# Changing a minibinder against a Terriglobus DUF5666 protein

The binder covered a mixed surface on the DUF5666 domain-containing protein from Terriglobus: a short helix, neighbouring strands and several loops, with charged side chains scattered among small nonpolar ones. All structures and binding effects here were computational predictions, with no experimental measurements behind them.

Target sequence: MIRTLAFFALTLSATSVYAAQDVASAVVGSVKAIDRAGKVVVVDTKDGAEHTFHFTDKVAVHVGDDTRDASKDTLHGIDKGTVVAVHYTAKGGRETAHEIDRVGDKGLHVVKGTVKDVDHGARTISIDTGKGTVETLRMTGDATEDAARATGKGTEKAAKVTAYYTVDAGKKTAHFVEQAF

Starting binder, 92 residues: MTLEELVARILANPDKAAELLSPYLPDEVKEVLEKKNPSEKEVKKAYRELRRIEDQVAQAIAESGVPGAKDVIYKVYIVFNKFKKRLIDKLQ

A model of the two together, with the target as the first chain:
Amino acid sequence: MIRTLAFFALTLSATSVYAAQDVASAVVGSVKAIDRAGKVVVVDTKDGAEHTFHFTDKVAVHVGDDTRDASKDTLHGIDKGTVVAVHYTAKGGRETAHEIDRVGDKGLHVVKGTVKDVDHGARTISIDTGKGTVETLRMTGDATEDAARATGKGTEKAAKVTAYYTVDAGKKTAHFVEQAF
Amino acid sequence: MTLEELVARILANPDKAAELLSPYLPDEVKEVLEKKNPSEKEVKKAYRELRRIEDQVAQAIAESGVPGAKDVIYKVYIVFNKFKKRLIDKLQ
Repeated sequence: MIRTLAFFALTLSATSVYAAQDVASAVVGSVKAIDRAGKVVVVDTKDGAEHTFHFTDKVAVHVGDDTRDASKDTLHGIDKGTVVAVHYTAKGGRETAHEIDRVGDKGLHVVKGTVKDVDHGARTISIDTGKGTVETLRMTGDATEDAARATGKGTEKAAKVTAYYTVDAGKKTAHFVEQAF
Repeated sequence: MTLEELVARILANPDKAAELLSPYLPDEVKEVLEKKNPSEKEVKKAYRELRRIEDQVAQAIAESGVPGAKDVIYKVYIVFNKFKKRLIDKLQ
């Protein structure tokens, strides 16, 4: 009986199946309300929208430089009035946050400027700050998608962005890239 | 035209995304895009509507399950970025 062949075929099928992909979106806004027991956070965005985000115990939360402190299943460091950047997916009329990071006061580092270069394969972005410096950052997968949106995957020259990043052992990693105007 | 019909037409011919998306925009957004000196309040409201529609269209393309949907979504982003820039330029 060749049971290992069937298991191997199932494994390949599971990894090779193309399915509908949710589009990961990013918004920045202020926390209006949190229901920790119901696992809901309400965010008012700067463009005037209100989002009701559901989250699970797997939500990534970053506050300040030590992102490891935010690996738990609670919104530690995130309260009403906190300014956050949220990566989420929308499916069936429900918005699910998979990352909620504190930005602004006591949050992630911020760099603003004009995109000089984006390398989607290496997941890097170079931002001309307009002050004689160019900041080069690594990007998470979600931040790489943010940059693709902001630049039309590199076809838009001189796109303006705000990047929110952590520093770990001298390495700068952008977690969010927001369009700026 | 419904969102599903729009998405189907864009998937069938992604290079026509701009031609298909322009008339789909709400009249209120199109009016602000054509206005020479709209108020800041009008521009911000139109911008918010562009963001909402962009997310709806991108999500529907992603949910289609069509191979290459992601590249179509990038073409849609380029179109929406042009609309957004037209709005923001009016604040100058």

Two binder helices made the contacts. Helix 4 lay against the target's Val23, Ala26 and Asp47 loop, and its Glu54 and Asp55 formed salt bridges with target Arg149. Helix 5 ran along target Glu145 to Glu156 and reached Gln179 and Phe181. Each step changed the current lead, the best design up to then, and was compared with it.

## Leucine in place of Glu54, valine in place of Ile78

Honestly, the Leu54/Val78 mutant looked like a step backward in the predictions. On helix 4, leucine could not keep the salt bridge to target Arg149, and Asp55 lost its bridge too. On helix 5, the smaller valine still touched target Gly152 but traded Thr155 for Glu156. The pose shifted, and neither change could be blamed separately.

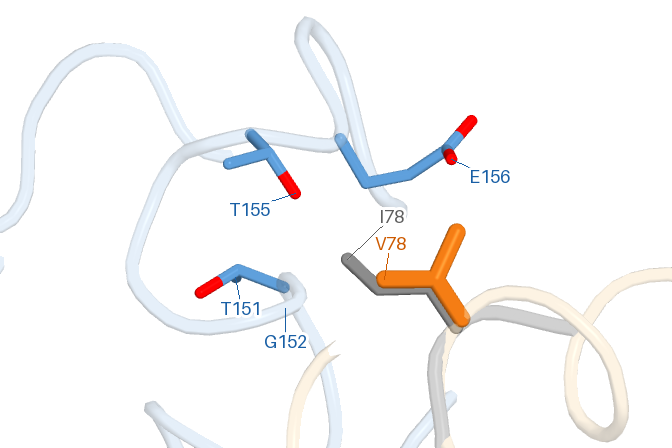
Valine in place of Ile78 near target Gly152, Thr155 and Glu156, with the old binder superposed on the new pose (old side chain gray, new orange, target residues blue). Each close-up shows one of several predicted models, with close polar atoms joined by dashes; some don't hold up in repeat predictions, and the text doesn't count them.

## Serine in place of Ile78, tyrosine in place of Ile88

In simulations of the complex, the Ser78/Tyr88 variant was predicted to bind far more favorably than the current lead, and replaced it. Ile78 had rested on target Gly152 and Thr155; serine instead hydrogen-bonded to Glu156, a natural partner for a hydroxyl. Tyr88 kept the contact with target Phe181, now offering an aromatic ring. The binder's Lys44 and Tyr47 also picked up the Asp47 loop. Either change, or both, could have supplied the gain.

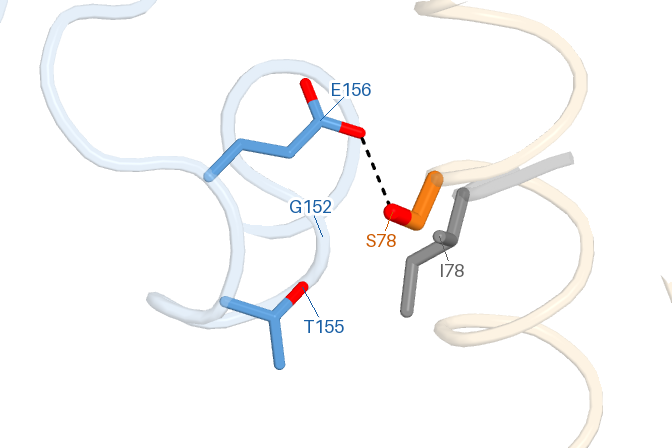
Serine in place of Ile78, with target Gly152, Thr155 and Glu156.

## Glutamine in place of Glu54

I'd call Gln54 a predicted loser for binding. Glutamine kept roughly the shape of glutamate without its charge, and the salt bridge with target Arg149 dwindled to a glancing contact. The binder's Lys44 also let go of the Asp47 loop. The charge seemed useful in this background.

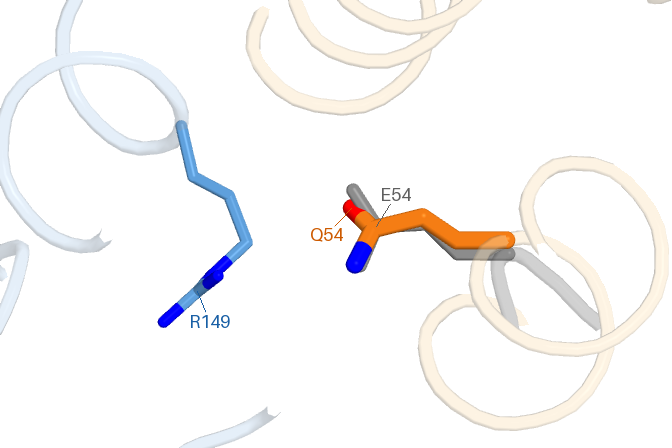
Glutamine in place of Glu54, with target Arg149.

## Glutamine in place of Asp55, proline in place of Lys85

The Gln55/Pro85 mutant looked like a step backward in the modelling. Gln55 exchanged the Arg149 salt bridge for a hydrogen bond to the backbone of target Val23, and Glu54 lost its bridge as well. Pro85 sat against target Phe181, which lysine had only grazed. Proline lacks the backbone NH a helix needs, so it may have strained helix 5, though its effect was not isolated.

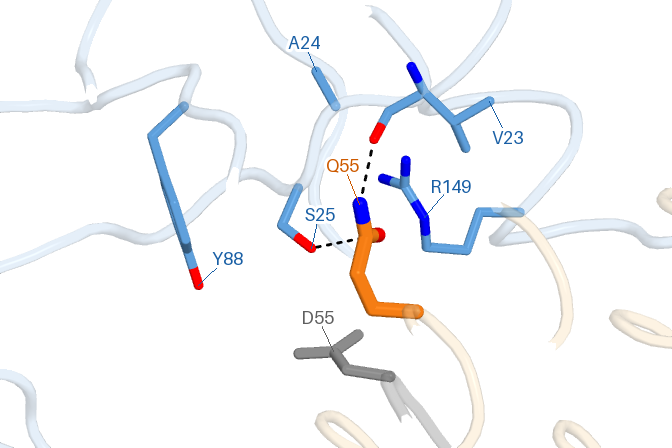
Glutamine in place of Asp55, with target Val23, Ser25 and Arg149.

## Glycine in place of Ala58, histidine in place of Tyr77

In simulations, the Gly58/His77 variant was predicted to bind less favorably than the current lead. Removing the methyl group at 58 on helix 4 nearly erased the contact with target Val23. His77 on helix 5 still lay against target Arg149, but the bridges from Glu54 and Asp55 disappeared. A smaller ring and a helix-loosening glycine were both plausible costs.

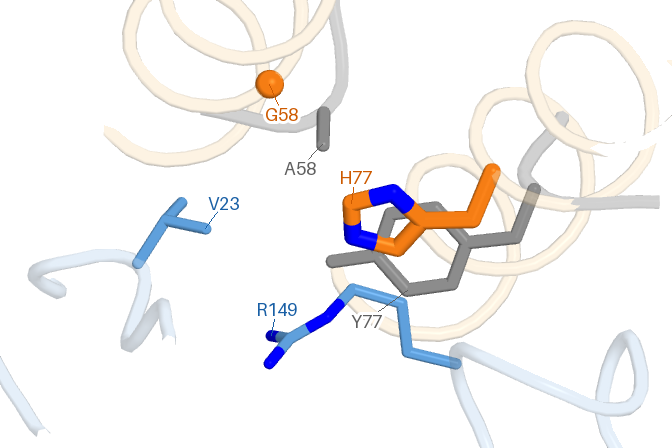
Glycine in place of Ala58 and histidine in place of Tyr77, with target Val23 and Arg149.

## Serine in place of Tyr47, arginine in place of Lys70

I'd call the Ser47/Arg70 pair a loser for predicted binding. The binder's Tyr47 on helix 4 had spanned target Asp47 and Phe181, and the short serine held neither. On helix 5, Arg70 kept the positive charge but gave up lysine's salt bridge with target Glu145, merely brushing Asp22 and Val23.

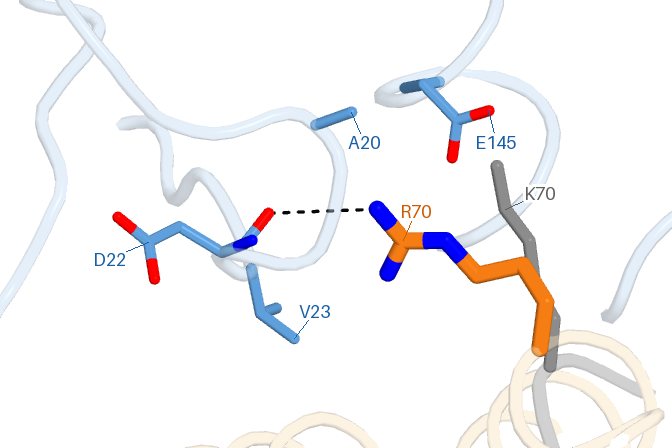
Arginine in place of Lys70, with target Asp22, Val23 and Glu145.

## Serine in place of Lys85

The Ser85 mutant looked like an improvement in the predictions and became the current lead. Lysine had hardly reached target Phe181, whereas serine hydrogen-bonded to Gln179. A helical turn away, the binder's Asn81 now bonded to Gln179 through its backbone instead of its side chain. A short polar group apparently suited this close approach.

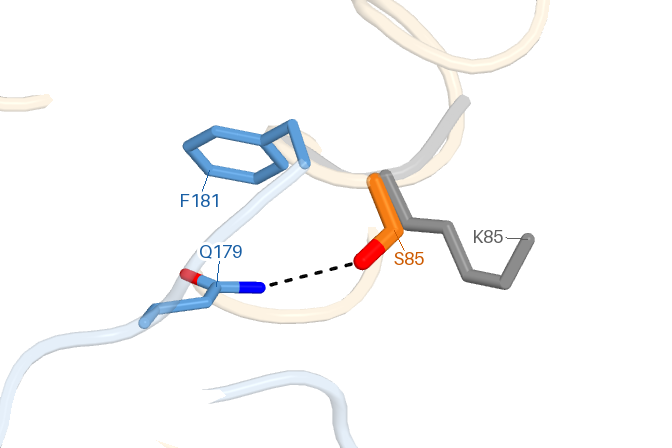
Serine in place of Lys85, with target Gln179 and Phe181.

## Glutamine in place of Glu63, methionine in place of Tyr77

The Gln63/Met77 variant was computed to bind far less favorably than the current lead. Glu63 on helix 4 had only skimmed target Ala20, while Tyr77 had laid its ring against Arg149. The variant had no reliable placement on the target, so its contacts could not explain the result.

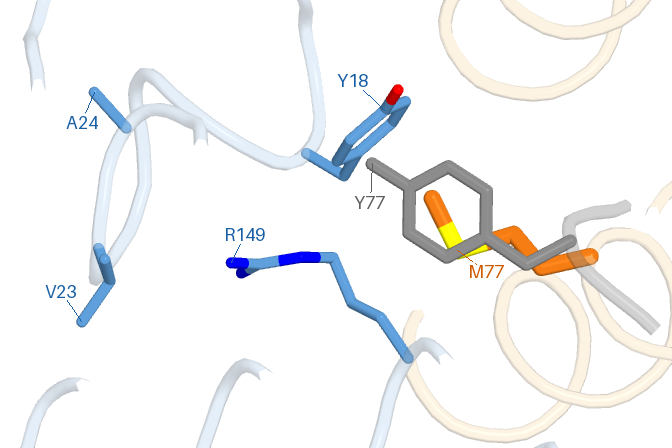
Methionine in place of Tyr77, with target Val23 and Arg149.

## Valine in place of Ala58

I'd call Val58 a predicted loser against the current lead. Like alanine, it touched target Val23, a reasonable nonpolar pairing. However, the binder's Arg51 lost its hydrogen bond to the Ala26 backbone, and Glu54 lost its bridge to Arg149. In this background, the extra bulk may have disturbed the seating of helix 4.

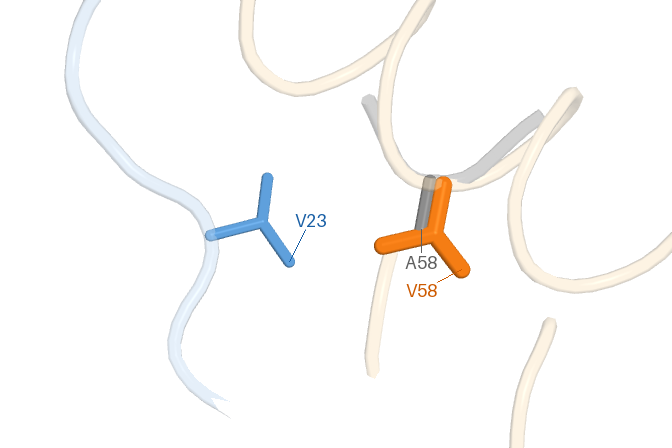
Valine in place of Ala58, with target Val23.

## Glutamine in place of Ala62, histidine in place of Tyr74

Honestly, the Gln62/His74 mutant looked like a long step backward in the modelling. Gln62 on helix 4 reached further than alanine, contacting target Asp22 and bonding to the Val23 backbone. His74 on helix 5 kept the hydrogen bond to target Glu145 but lost tyrosine's contacts with Ala148, Arg149 and Lys153. The pose moved, and the binder's Lys44 and Tyr47 left target Asp47.

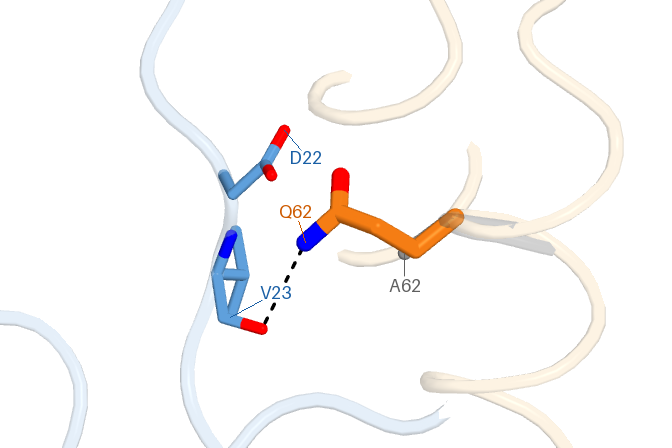
Glutamine in place of Ala62 near target Asp22 and Val23, with the old binder superposed on the new pose.

## Glutamate in place of Lys82

In simulations, the Glu82 variant was predicted to bind far less favorably than the current lead. Neither side chain at this helix 5 position held a lasting target contact, yet the pose shifted and helix 4 lost contacts with target Asp47, Gly48 and Arg149. Repulsion from nearby target Glu156 was a possible cause, though direct contacts gave no explanation.

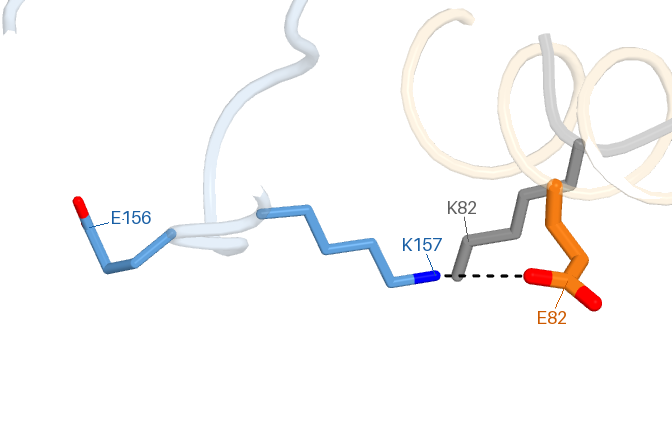
Glutamate in place of Lys82, with target Glu156 and Lys157.

## Glutamate in place of Arg51, tryptophan in place of Tyr77

I'd call the Glu51/Trp77 pair a heavy loser for predicted binding. Reversing the charge at 51 on helix 4 might have relieved repulsion from target Arg149, but glutamate found no stable partner, and arginine's bond to the Ala26 backbone vanished. The larger Trp77 touched target Val23 as well as Arg149, and the binder settled differently.

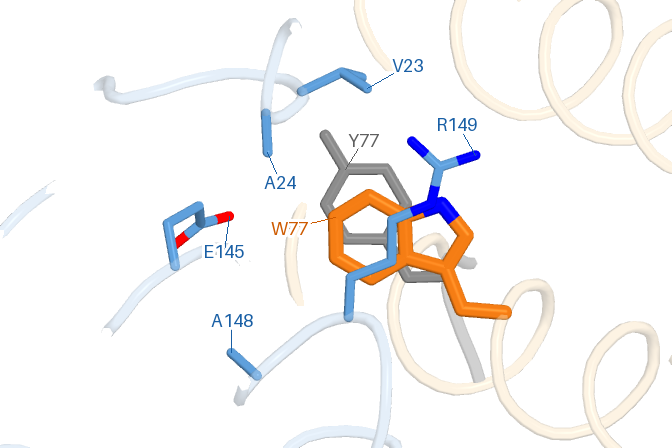
Tryptophan in place of Tyr77, with target Val23, Ala148 and Arg149.

## Valine in place of Glu63

The Val63 mutant looked like a large step backward in the predictions. Glutamate had grazed target Ala20, and valine grazed Ala20 and Asp22. So small a difference in contacts did not account for the outcome.

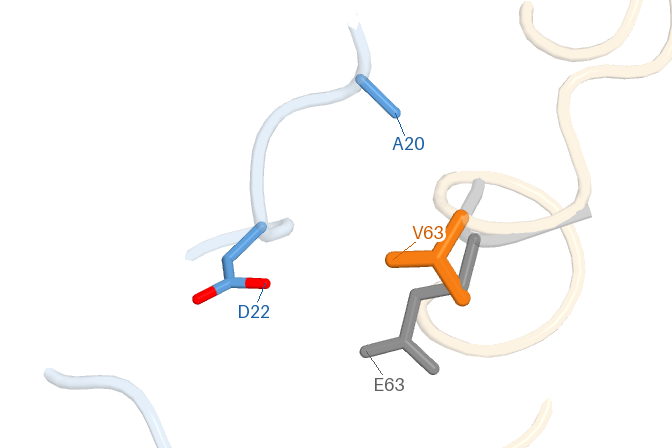
Valine in place of Glu63 near target Ala20 and Asp22, with the old binder superposed on the new pose.

## Tyrosines in place of Glu54 and Asp55

The Tyr54/Tyr55 variant was computed to bind far less favorably than the current lead. Both acids had paired with target Arg149, and with rings in their places no trustworthy pose emerged. Crowding may have added to the loss of charge, but there were no dependable contacts to check.

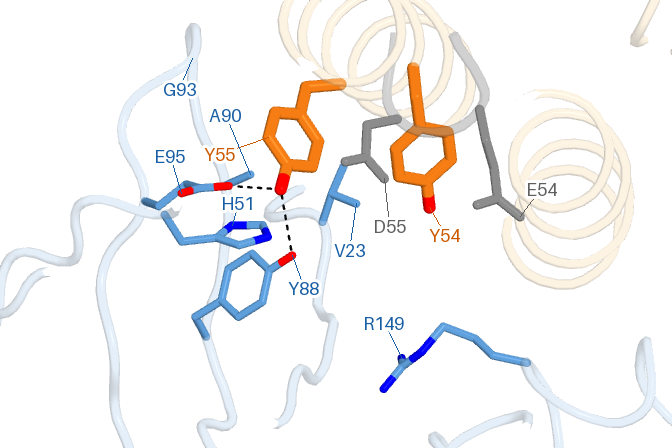
Tyrosines in place of Glu54 and Asp55, with target Val23, Tyr88, Ala90 and Arg149.

## Phenylalanine in place of Arg48

I'd call Phe48 a heavy loser in the predictions. On helix 4, arginine had bonded to the backbone of target Asp47 and lain along Asp47, Gly48 and Ala49. Phenylalanine, unable to donate that bond, touched only Asp47. The pose shifted and the binder's Lys44 and Tyr47 left the same residue, suggesting that arginine had anchored this acidic loop.

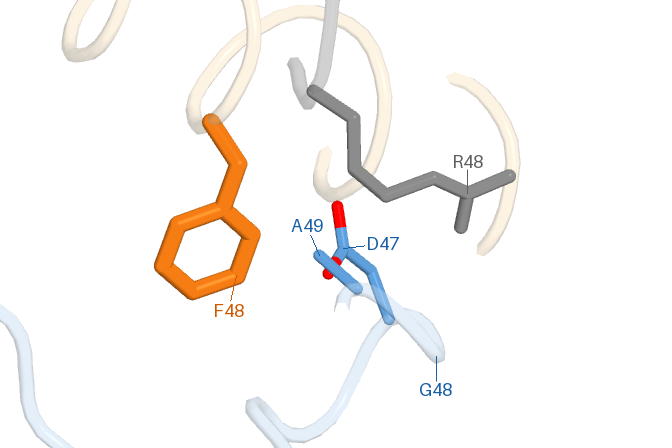
Phenylalanine in place of Arg48, with target Asp47, Gly48 and Ala49.

## Glutamine in place of Asp55, valine in place of Ala58

The Gln55/Val58 mutant looked like an improvement in the modelling and became the current lead. Gln55 gave up the Arg149 salt bridge and only brushed the target's Tyr88 and Ala90; Glu54 lost its bridge too. Val58 stayed against target Val23, and Ser78 gained packing against Glu156.

Val58 alone had fared worse on the same lead, so Gln55 made the difference in its company. The contacts did not show why, but the Arg149 bridges were evidently dispensable here.

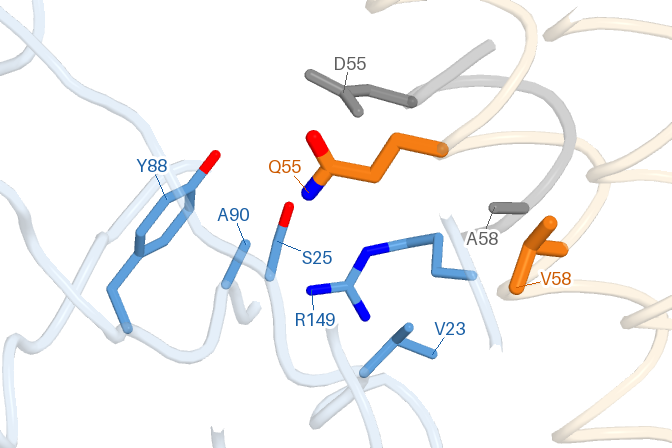
Glutamine in place of Asp55 and valine in place of Ala58, with target Val23, Tyr88, Ala90 and Arg149.

## Histidine in place of Arg48, asparagine in place of Ser85

In simulations, the His48/Asn85 variant was predicted to bind far less favorably than the current lead. His48 bonded to both the backbone and side chain of target Asp47 but no longer touched Gly48, while Asn85 kept the bond to target Gln179. The pose nevertheless moved, separating the binder's Arg51 from Ala26, Gln59 from Val23 and Lys84 from Phe181. Preserving local hydrogen bonds had apparently not been enough to preserve the wider fit.

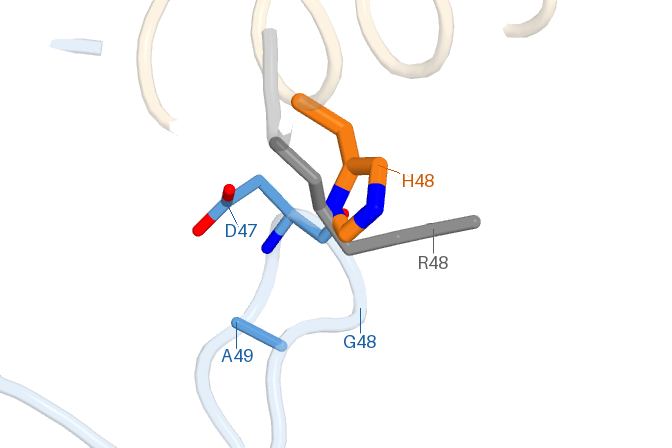
Histidine in place of Arg48, with target Asp47, Gly48 and Ala49.

## The resulting design and the target's preferences

The best design carried Gln55, Val58, Ser78, Ser85 and Tyr88. It was predicted to bind far better than the start, with a confidently modelled interface.

Final binder: MTLEELVARILANPDKAAELLSPYLPDEVKEVLEKKNPSEKEVKKAYRELRRIEQQVVQAIAESGVPGAKDVIYKVYSVFNKFKSRLYDKLQ

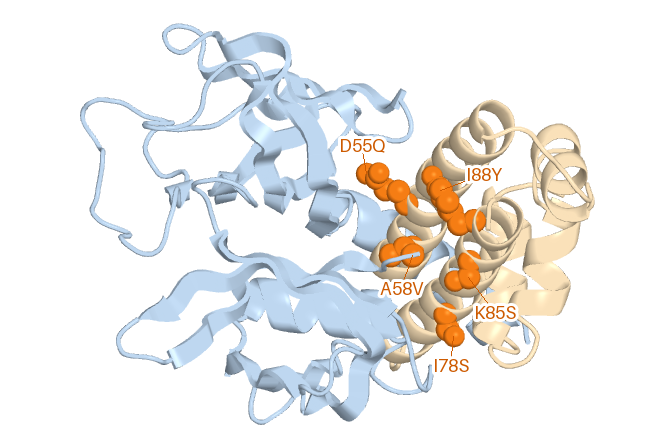
The whole final complex, with the target pale blue, the binder pale orange and the side chains that differ from the start as orange spheres.

On binder helix 4, the predictions favored a long, positive hydrogen-bond donor, Arg48, at the target's Asp47 loop, supported by Lys44 and the ring of Tyr47. Arg51 held target Ser25 and Ala26. Val58 met target Val23, but helped only alongside neutral Gln55. Salt bridges to Arg149 were lost in many poorer variants, yet the best design did without them.

On helix 5, the predictions favored keeping Tyr74 and Tyr77 against the target's Glu145 to Arg149 helix, followed by compact polar side chains, Ser78, Asn81 and Ser85, for target Glu156 and Gln179. Lys84 and Tyr88 covered target Phe181. Of these, only Ser85 was tested as a single change.

The clearest things to avoid were phenylalanine at binder position 48, glutamine at 54 while Asp55 remained, valine at 63 and glutamate at 82, the last two despite having little or no target contact. Every variant that replaced Tyr47, Arg51, Tyr74 or Tyr77 was also predicted to bind worse, though each carried a second change that may have shared the blame.